Mutational analysis of a minibinder against a Microvirgula phage tail assembly chaperone-like protein

The target was a phage tail assembly chaperone-like domain-containing protein from Microvirgula aerodenitrificans, or possibly one domain of it. Its site combined a largely nonpolar helical face with a neighbouring loop near the C-terminus. All structures and binding outcomes described here were computed, and none was measured.

Target sequence: MFYGTCDDDADTDIPGVLGVLTAEEHASAEVAEMEARDAAAARVVRMQRDALIAATDYLLMPDYPIGAEGLAAVRAYRQALRDVPLQAGFPQAIDWPMSPIITE

Starting 85-residue minibinder: MTLREIAEEFREELRRELPPPQRPFAEAIFRVFYEQMAEKSRDGEVTPELVERVFRETYPVMSPQQRVFYRLIYRILIRRLRRRG

This is the structural model for those sequences.
Amino acid sequence: MFYGTCDDDADTDIPGVLGVLTAEEHASAEVAEMEARDAAAARVVRMQRDALIAATDYLLMPDYPIGAEGLAAVRAYRQALRDVPLQAGFPQAIDWPMSPIITE
Amino acid sequence: MTLREIAEEFREELRRELPPPQRPFAEAIFRVFYEQMAEKSRDGEVTPELVERVFRETYPVMSPQQRVFYRLIYRILIRRLRRRG
């Protein structure tokens, strides 16, 4: 916290272009930073979603014996992963589906 | 250490530490960590500070199940980096 709440009034009271942002410039910078954080988080979440989907591809190979119940669980997991960006908390609070392969 | 060296060592550790069904899941979690390190590194150099930054920024969005593997990745990377320092 480097404005208004600091005891260093001489530096924070300089108006204008050099060294001190106006209230409007501070609000605009805060919005831009929040949007950048959300975009970065969204990229991480989508990257993880894609990687987790890809990690189940081997279970769908013709030679892999997963069984009907296992296949249904994998399909449900993959669909829940595809739906992650639709969650209300996306991208900051994600309810990731539990992998059916690594439980117990 | 470089990103490539770390990725190669991590795959070897996965074979020693995890049964085959868990390896693809752990590799998926590691790929996200790897890509974040690559994006934030300078010339592919991996430092303890970079590992700490990526861990802190990505860990909060992980599920408890994912965090088990994320902590394993973190320990492996930090251990390797400190052995070289």
């Amino acid at each position: 916290m480097f404005y208004g709440t600091c005891d260093d009034d001489a530096d924070t009271d300089i108006p204008g272009v050099l060294g001190v942002l106006t209230a409007e410039e501070h609000a605009s910078a805060e919005v831009a930073e929040m949007e950048a954080r959300d975009a970065a988080a969204a990229r991480v979440v989508r990257m993880q979603r894609d990687a987790l989907i890809a990690a189940t591809d081997y279970l769908l190979m013709p030679d892999y014996p997963i069984g009907a119940e296992g296949l249904a669980a994998v399909r449900a997991y993959r669909q829940a992963l595809r739906d992650v960006p639709l969650q209300a908390g996306f991208p900051q609070a994600i309810d990731w589906p539990m992998s059916p392969i690594i439980t117990e | 250490m470089t990103l490539r060296e770390i990725a190669e060592e991590f795959r070897e550790e996965l074979r020693r530490e995890l049964p085959p069904p868990q390896r693809p899941f752990a590799e998926a979690i590691f790929r996200v960590f790897y890509e974040q390190m690559a994006e934030k590194s300078r010339d592919g150099e991996v430092t303890p500070e970079l590992v700490e930054r990526v861990f802190r920024e990505t860990y909060p969005v992980m599920s408890p199940q994912q965090r088990v593997f994320y902590r394993l990745i973190y320990r492996i990377l930090i251990r390797r980096l400190r052995r070289r320092g």

In the starting model, binder helix 2 lay along the target's helical face from Arg43 to Tyr58. The end of binder helix 3, the following loop and the start of helix 4 met the target loop between Trp96 and Ile102. Each mutant was made from, and compared with, the best design at that point, termed the parent.

The first mutant carried A7R in binder helix 1, where Ala7 had no stable contact with the target. Predicted binding was essentially unchanged, and the starting design remained the parent. Arg7 did not engage the target either, so its added length and charge apparently found no partner there.

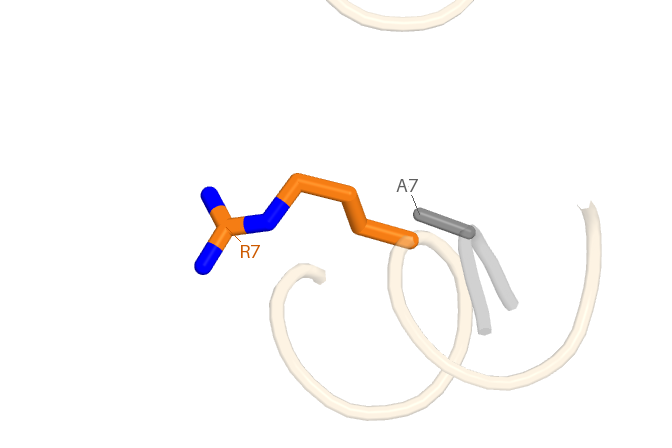
A7R, with the old side chain in gray and the new one in orange; target residues, blue in the close-ups, are too distant to appear here. Here and below, any dashes link polar atoms that lie close in one sampled model; the discussion ignores those that don't recur across predictions.

Q36L replaced a helix 2 glutamine that rested against target Val44. Predicted binding was improved, and the mutation was carried forward. Leu36 lay against target Met47 instead. Both of these target side chains are nonpolar, so a leucine probably suited the patch better than an amide that is costly to remove from water.

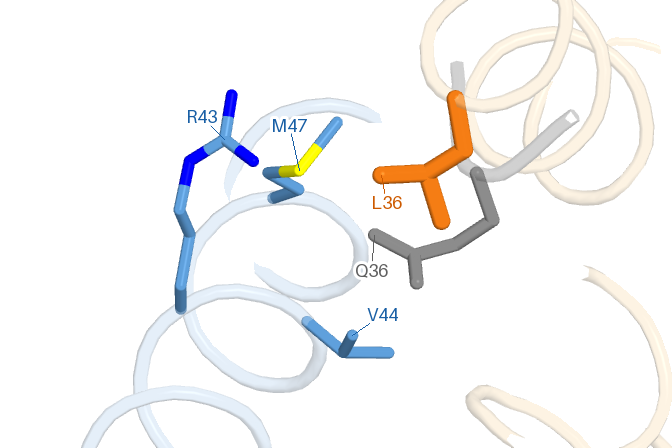
Q36L with target Arg43, Val44 and Met47.

V32Y and M62Y were introduced together. Val32 in binder helix 2 had touched target Met47 and Gln48, and Met62 in the binder loop had also touched Gln48. The mutant scored far below the parent and was dropped. It could not be placed reliably on the target. Two bulky rings may have overcrowded the space around target Gln48, although neither was tested alone.

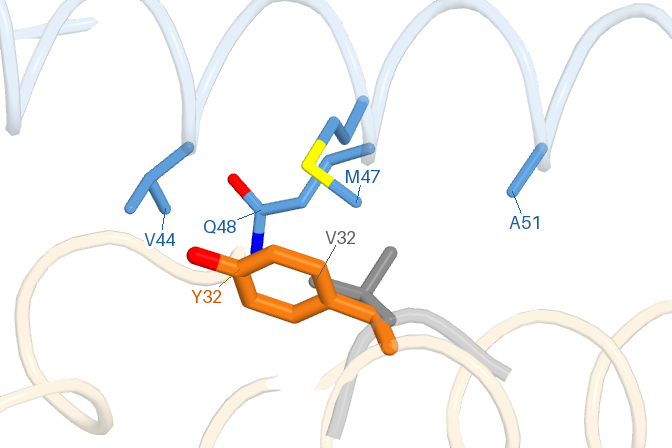
V32Y with target Val44, Met47, Gln48 and Ala51.

The next mutant combined V61Y and V68R. Val61 in binder helix 3 had contacted target Val45 and formed a backbone hydrogen bond with target Trp96, whereas Val68 in helix 4 had no regular target partner. The pair was predicted to improve binding, and both mutations were kept. Tyr61 preserved the backbone bond and reached target Ala41 and Gln92, while Arg68 only grazed target Glu104. An aromatic ring spanning the target's helix and loop was a plausible source of the gain, but a contribution from the arginine could not be excluded.

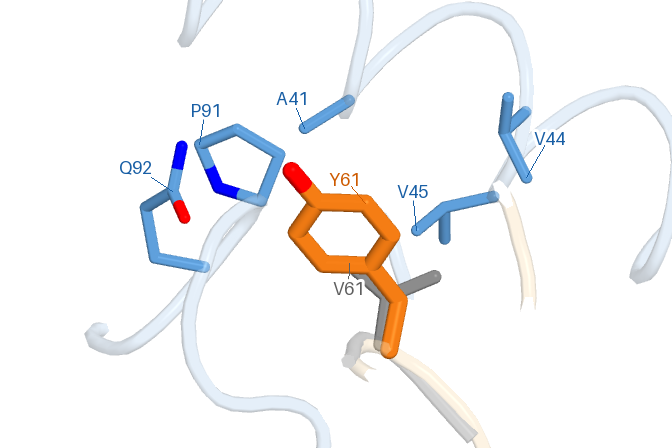
V61Y with target Ala41, Val44, Val45, Pro91 and Gln92.

A28L, S63L and Y70S altered the middle of the interface. In the parent, binder Ala28 sat against target Ala51 and Leu52, Ser63 touched target Trp96, and Tyr70 was hydrogen bonded to target Gln48. Predicted binding was sharply reduced, so the parent was retained. No dependable bound arrangement emerged. A leucine may have been too large where alanine let the helices approach closely, but the changes beside target Trp96 and Gln48 could also have been responsible.

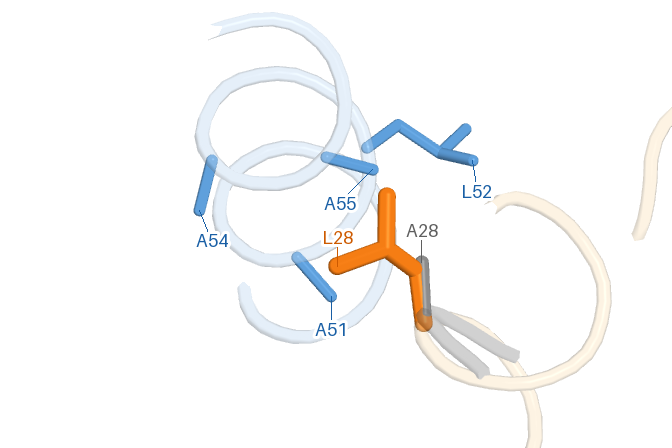
A28L, with the mutant laid onto the parent's pose, beside target Ala51, Leu52, Ala54 and Ala55.

P21R, Q66M and R80V were then tested in one mutant. Binder Pro21 had brushed target Ile101 and Ile102, Gln66 had lain against target Trp96 and hydrogen bonded to it, and Arg80 had made no lasting target contact. This mutant scored above the parent and replaced it. Met66 fitted against target Gln48 and Trp96, while Arg21 remained marginal and Val80 stayed off the interface. Elsewhere, binder Ala28 gained a backbone hydrogen bond to target Gln48, Arg31 met target Ala51, and Met62 met target Trp96. The flexible, nonpolar methionine may have seated the binder more snugly, although its effect was not isolated.

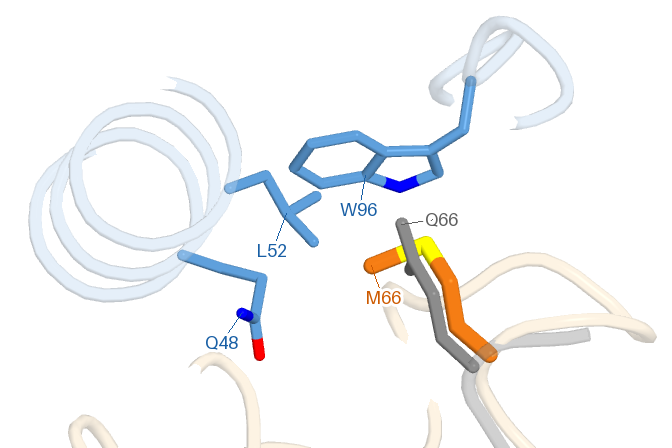
Q66M with target Gln48, Leu52 and Trp96.

A7R was revisited alongside F30Y and F33M in helix 2. None of the original residues consistently touched the target. The combination was predicted to be very harmful and was discarded. The new side chains also stayed off the target, yet binder Gln22 lost target Ile102, Phe25 lost target Ser99, and Ala28 lost its bond to target Gln48, while other contacts formed. Because A7R had been harmless in the starting design, the likelier cause was the replacement of one or both phenylalanines, which may have supported helix 2 within the binder's fold.

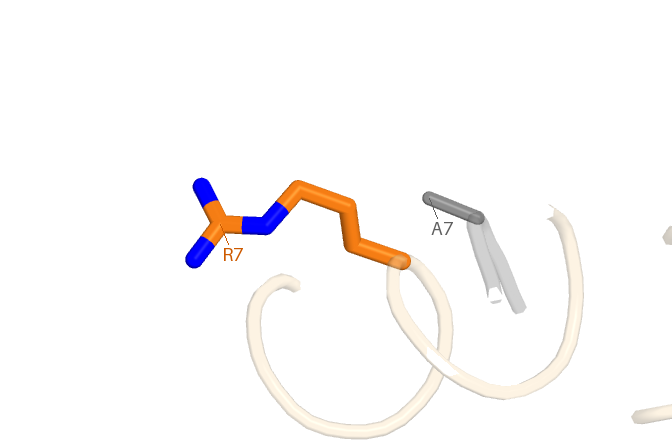
A7R in the mutant also carrying F30Y and F33M, with no target residue near enough to draw.

F25M changed a helix 2 phenylalanine that nestled among target Leu52, Ser99 and Ile102. This mutation alone was predicted to impair binding severely and was not kept. Met25 still touched Leu52 and Ile102 but exchanged Ser99 for target Ala55. Binder Ala28 likewise picked up Ala55 and lost target Gln48 and Leu52, while Gln22 lost target Ile102. The broad, rigid ring probably filled the gap between the target's helix and loop in a way that a slender methionine could not.

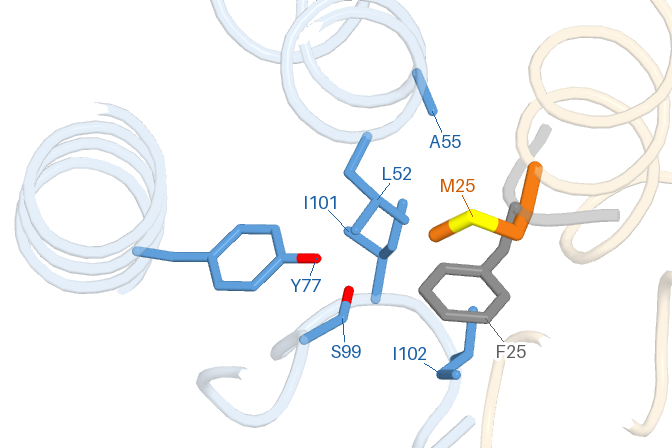
F25M with target Leu52, Ala55, Tyr77, Ser99, Ile101 and Ile102.

R4E reversed a charge in binder helix 1, where Arg4 had no persistent target contact. Predicted binding was greatly reduced, and the parent stood. Glu4 was also off the interface, though binder Gln22, Phe25 and Ala28 lost contacts as Gln65 and Met66 gained others. Contacts at the mutated position did not explain the result. The target is acidic overall, so a more negative binder may have been disfavored, or the arginine may have stabilized the binder's fold.

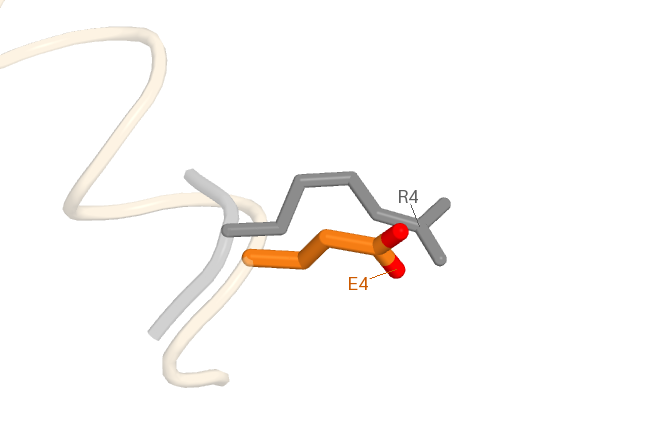
R4E, with no target residue close enough to be shown.

Y61H and Y70M replaced two binder tyrosines. Tyr61 had touched target Ala41, Val45 and Gln92, and Tyr70 had leaned on target Gln48 and hydrogen bonded to it. The mutant scored about level with the parent, which was retained. His61 kept Ala41, Val45 and the backbone bond to target Trp96, whereas Met70 made no stable target contact. This suggested that a smaller ring could serve at position 61 and that the Tyr70 hydrogen bond was dispensable, at least in this pairing.

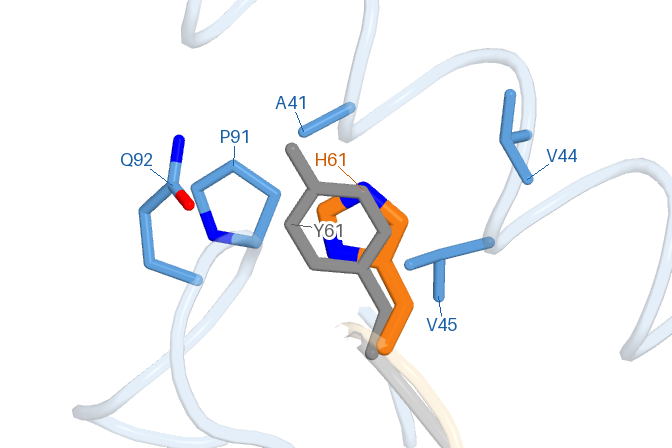
Y61H with target Ala41, Val44, Val45, Pro91 and Gln92.

F69I was paired with G85Q. Phe69 in binder helix 4 had rested on target Ile102, and the terminal Gly85 had no target partner. The pair was predicted to be strongly harmful and was rejected. Ile69 no longer reached Ile102, binder Gln22 also lost that residue, and Gln85 remained off the interface. The shorter, branched isoleucine probably left the nonpolar cluster around target Ile102 incomplete, though G85Q may have contributed.

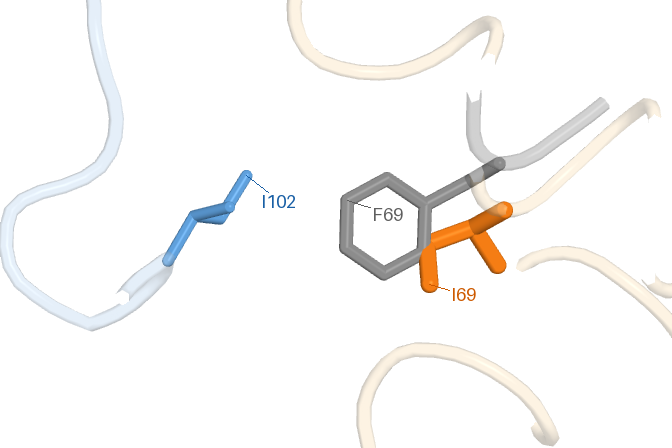
F69I with target Ile102.

Q22E placed a negative charge early in helix 2, where Gln22 had touched target Ile102. Predicted binding was reduced, and the glutamine was kept. Glu22 maintained that contact and binder Arg21 gained a hydrogen bond to target Thr103, but Met62 lost target Trp96 and Tyr70 no longer lay closely against target Gln48. Since glutamate and glutamine are nearly the same shape, charge was the likely cause, perhaps through repulsion from target Glu104.

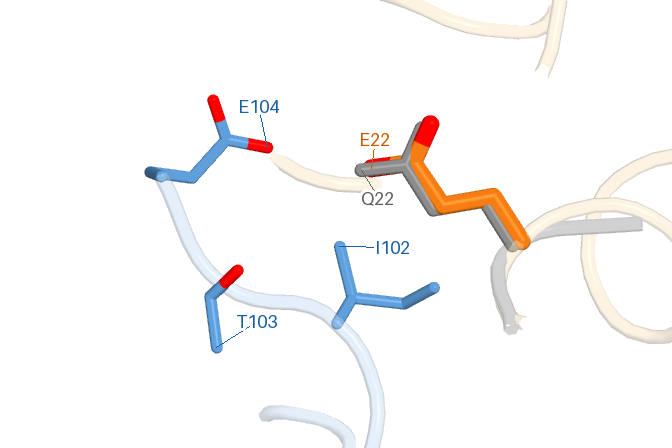
Q22E with target Ile102, Thr103 and Glu104.

Q22E was next combined with G85Q, again changing the glutamine beside target Ile102 and the binder's unengaged terminal glycine. This mutant also scored below the parent and was set aside. Glu22 only skimmed target Ile102 and Thr103, and Gln85 found no partner. The resemblance to Q22E alone suggested that G85Q mattered little, which in turn pointed to F69I as the main liability in its earlier pairing.

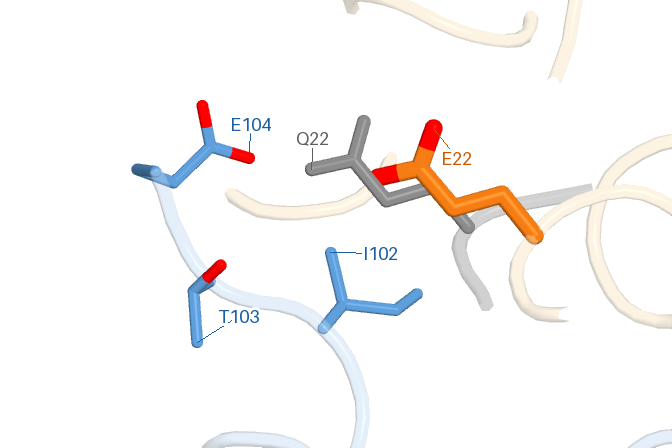
Q22E in the mutant also carrying G85Q, with target Ile102, Thr103 and Glu104.

A28L was tested with Q65M. Binder Ala28 had sat against target Ala51 and Leu52 with a backbone bond to Gln48, while binder Gln65 had touched target Ile102 and hydrogen bonded to the backbone of Ser99. Predicted binding fell far below that of the parent, and neither mutation was adopted. The binder shifted, leaving Leu28 on target Ala54 and Ala55 and Met65 in faint contact with target Leu52. Both mutants containing Leu28 thus fared very poorly, consistent with a need for a small residue there. However, a methionine side chain cannot reproduce the glutamine's bond to the target backbone, so either mutation could have mattered.

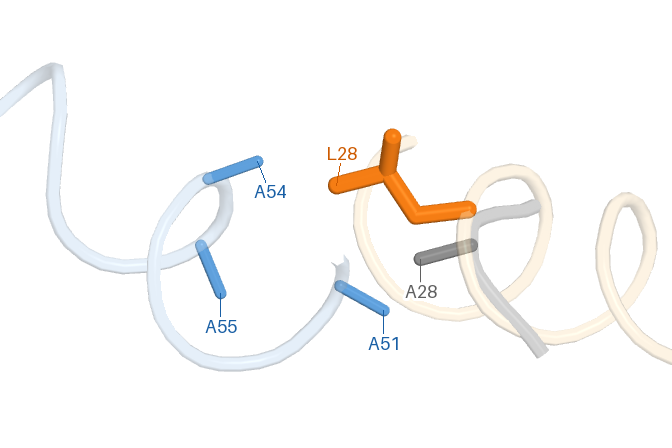
A28L, with the parent laid onto the mutant's pose, beside target Ala51, Ala54 and Ala55.

P24I, R31F and E35L made binder helix 2 more hydrophobic at positions that had touched target Tyr58, Ala51 and Met47, respectively. Together they were predicted to impair binding and were not carried forward. Ile24 contacted target Ala55 as well as Tyr58, Leu35 stayed on Met47, and Phe31 hardly reached Ala51. Farther away, binder Met62 lost target Trp96 and Tyr70 lost target Gln48. The new side chains may have disturbed the central fit, but no single mutation could be blamed.

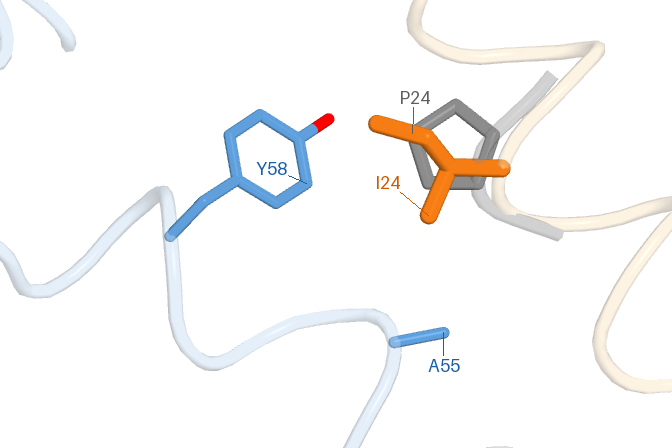
P24I with target Ala55 and Tyr58.

R42P, T58S and I73V fell in a binder loop, helix 3 and helix 4, respectively. Of the original residues, only Thr58 had a regular target contact, with Val44. The mutant scored far below the parent and was dropped. Ser58 lost Val44, and the other two positions remained off the interface. Binder Phe25 traded target Ser99 for Ala55 and Ile101, and Ala28 lost its bond to target Gln48. Removal of the threonine methyl group, a loop constrained by proline, or looser internal packing could each have contributed.

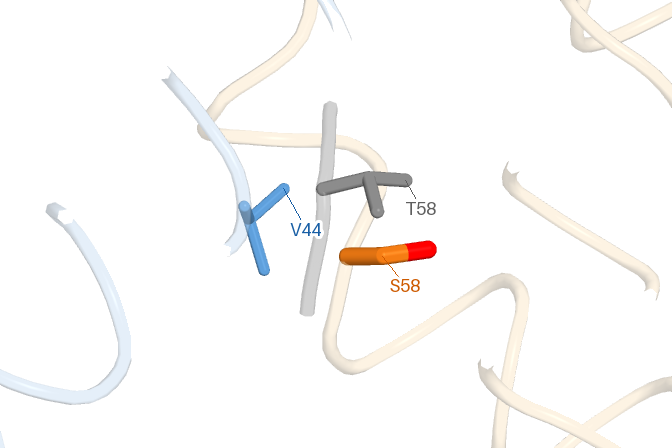
T58S with target Val44.

The best design overall carried P21R, Q36L, V61Y, Q66M, V68R and R80V. Its predicted binding was greatly improved over the starting design, and its interface was modelled with confidence.

Final sequence: MTLREIAEEFREELRRELPPRQRPFAEAIFRVFYELMAEKSRDGEVTPELVERVFRETYPYMSPQMRRFYRLIYRILIRVLRRRG

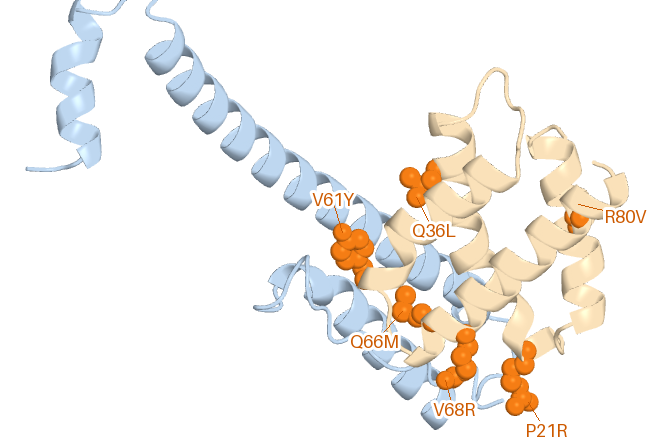
The whole final complex, with the target in pale blue, the binder in pale orange and the side chains that differ from the start as orange spheres.

Overall, the predictions favored a binder that gripped both the target's helical face and its C-terminal loop. At one end, this called for aromatic rings at binder positions 25 and 69 around target Ile102, with a neutral Gln22 beside them. Along the helix, the clearest gain came from a nonpolar Leu36 against target Met47, near the retained salt bridge between binder Glu39 and target Arg43. Evidence from combined mutations also favored a ring at binder position 61 near target Ala41 and Val45, and a methionine at 66 between target Gln48 and Trp96. With the same caveat, it supported keeping the binder's compact Ala28 and Val32, Thr58 on target Val44, the flexible Met62, and Gln65 for its bond to the target backbone.

The predictions disfavored negative charge at binder positions 4 and 22, methionine in place of Phe25, and combinations that added bulk around target Gln48 and Ala51 or made helix 2 broadly more hydrophobic. They also argued for caution with binder residues such as Phe30 and Phe33, which made no lasting contact with the target but may have held the binding surface in shape.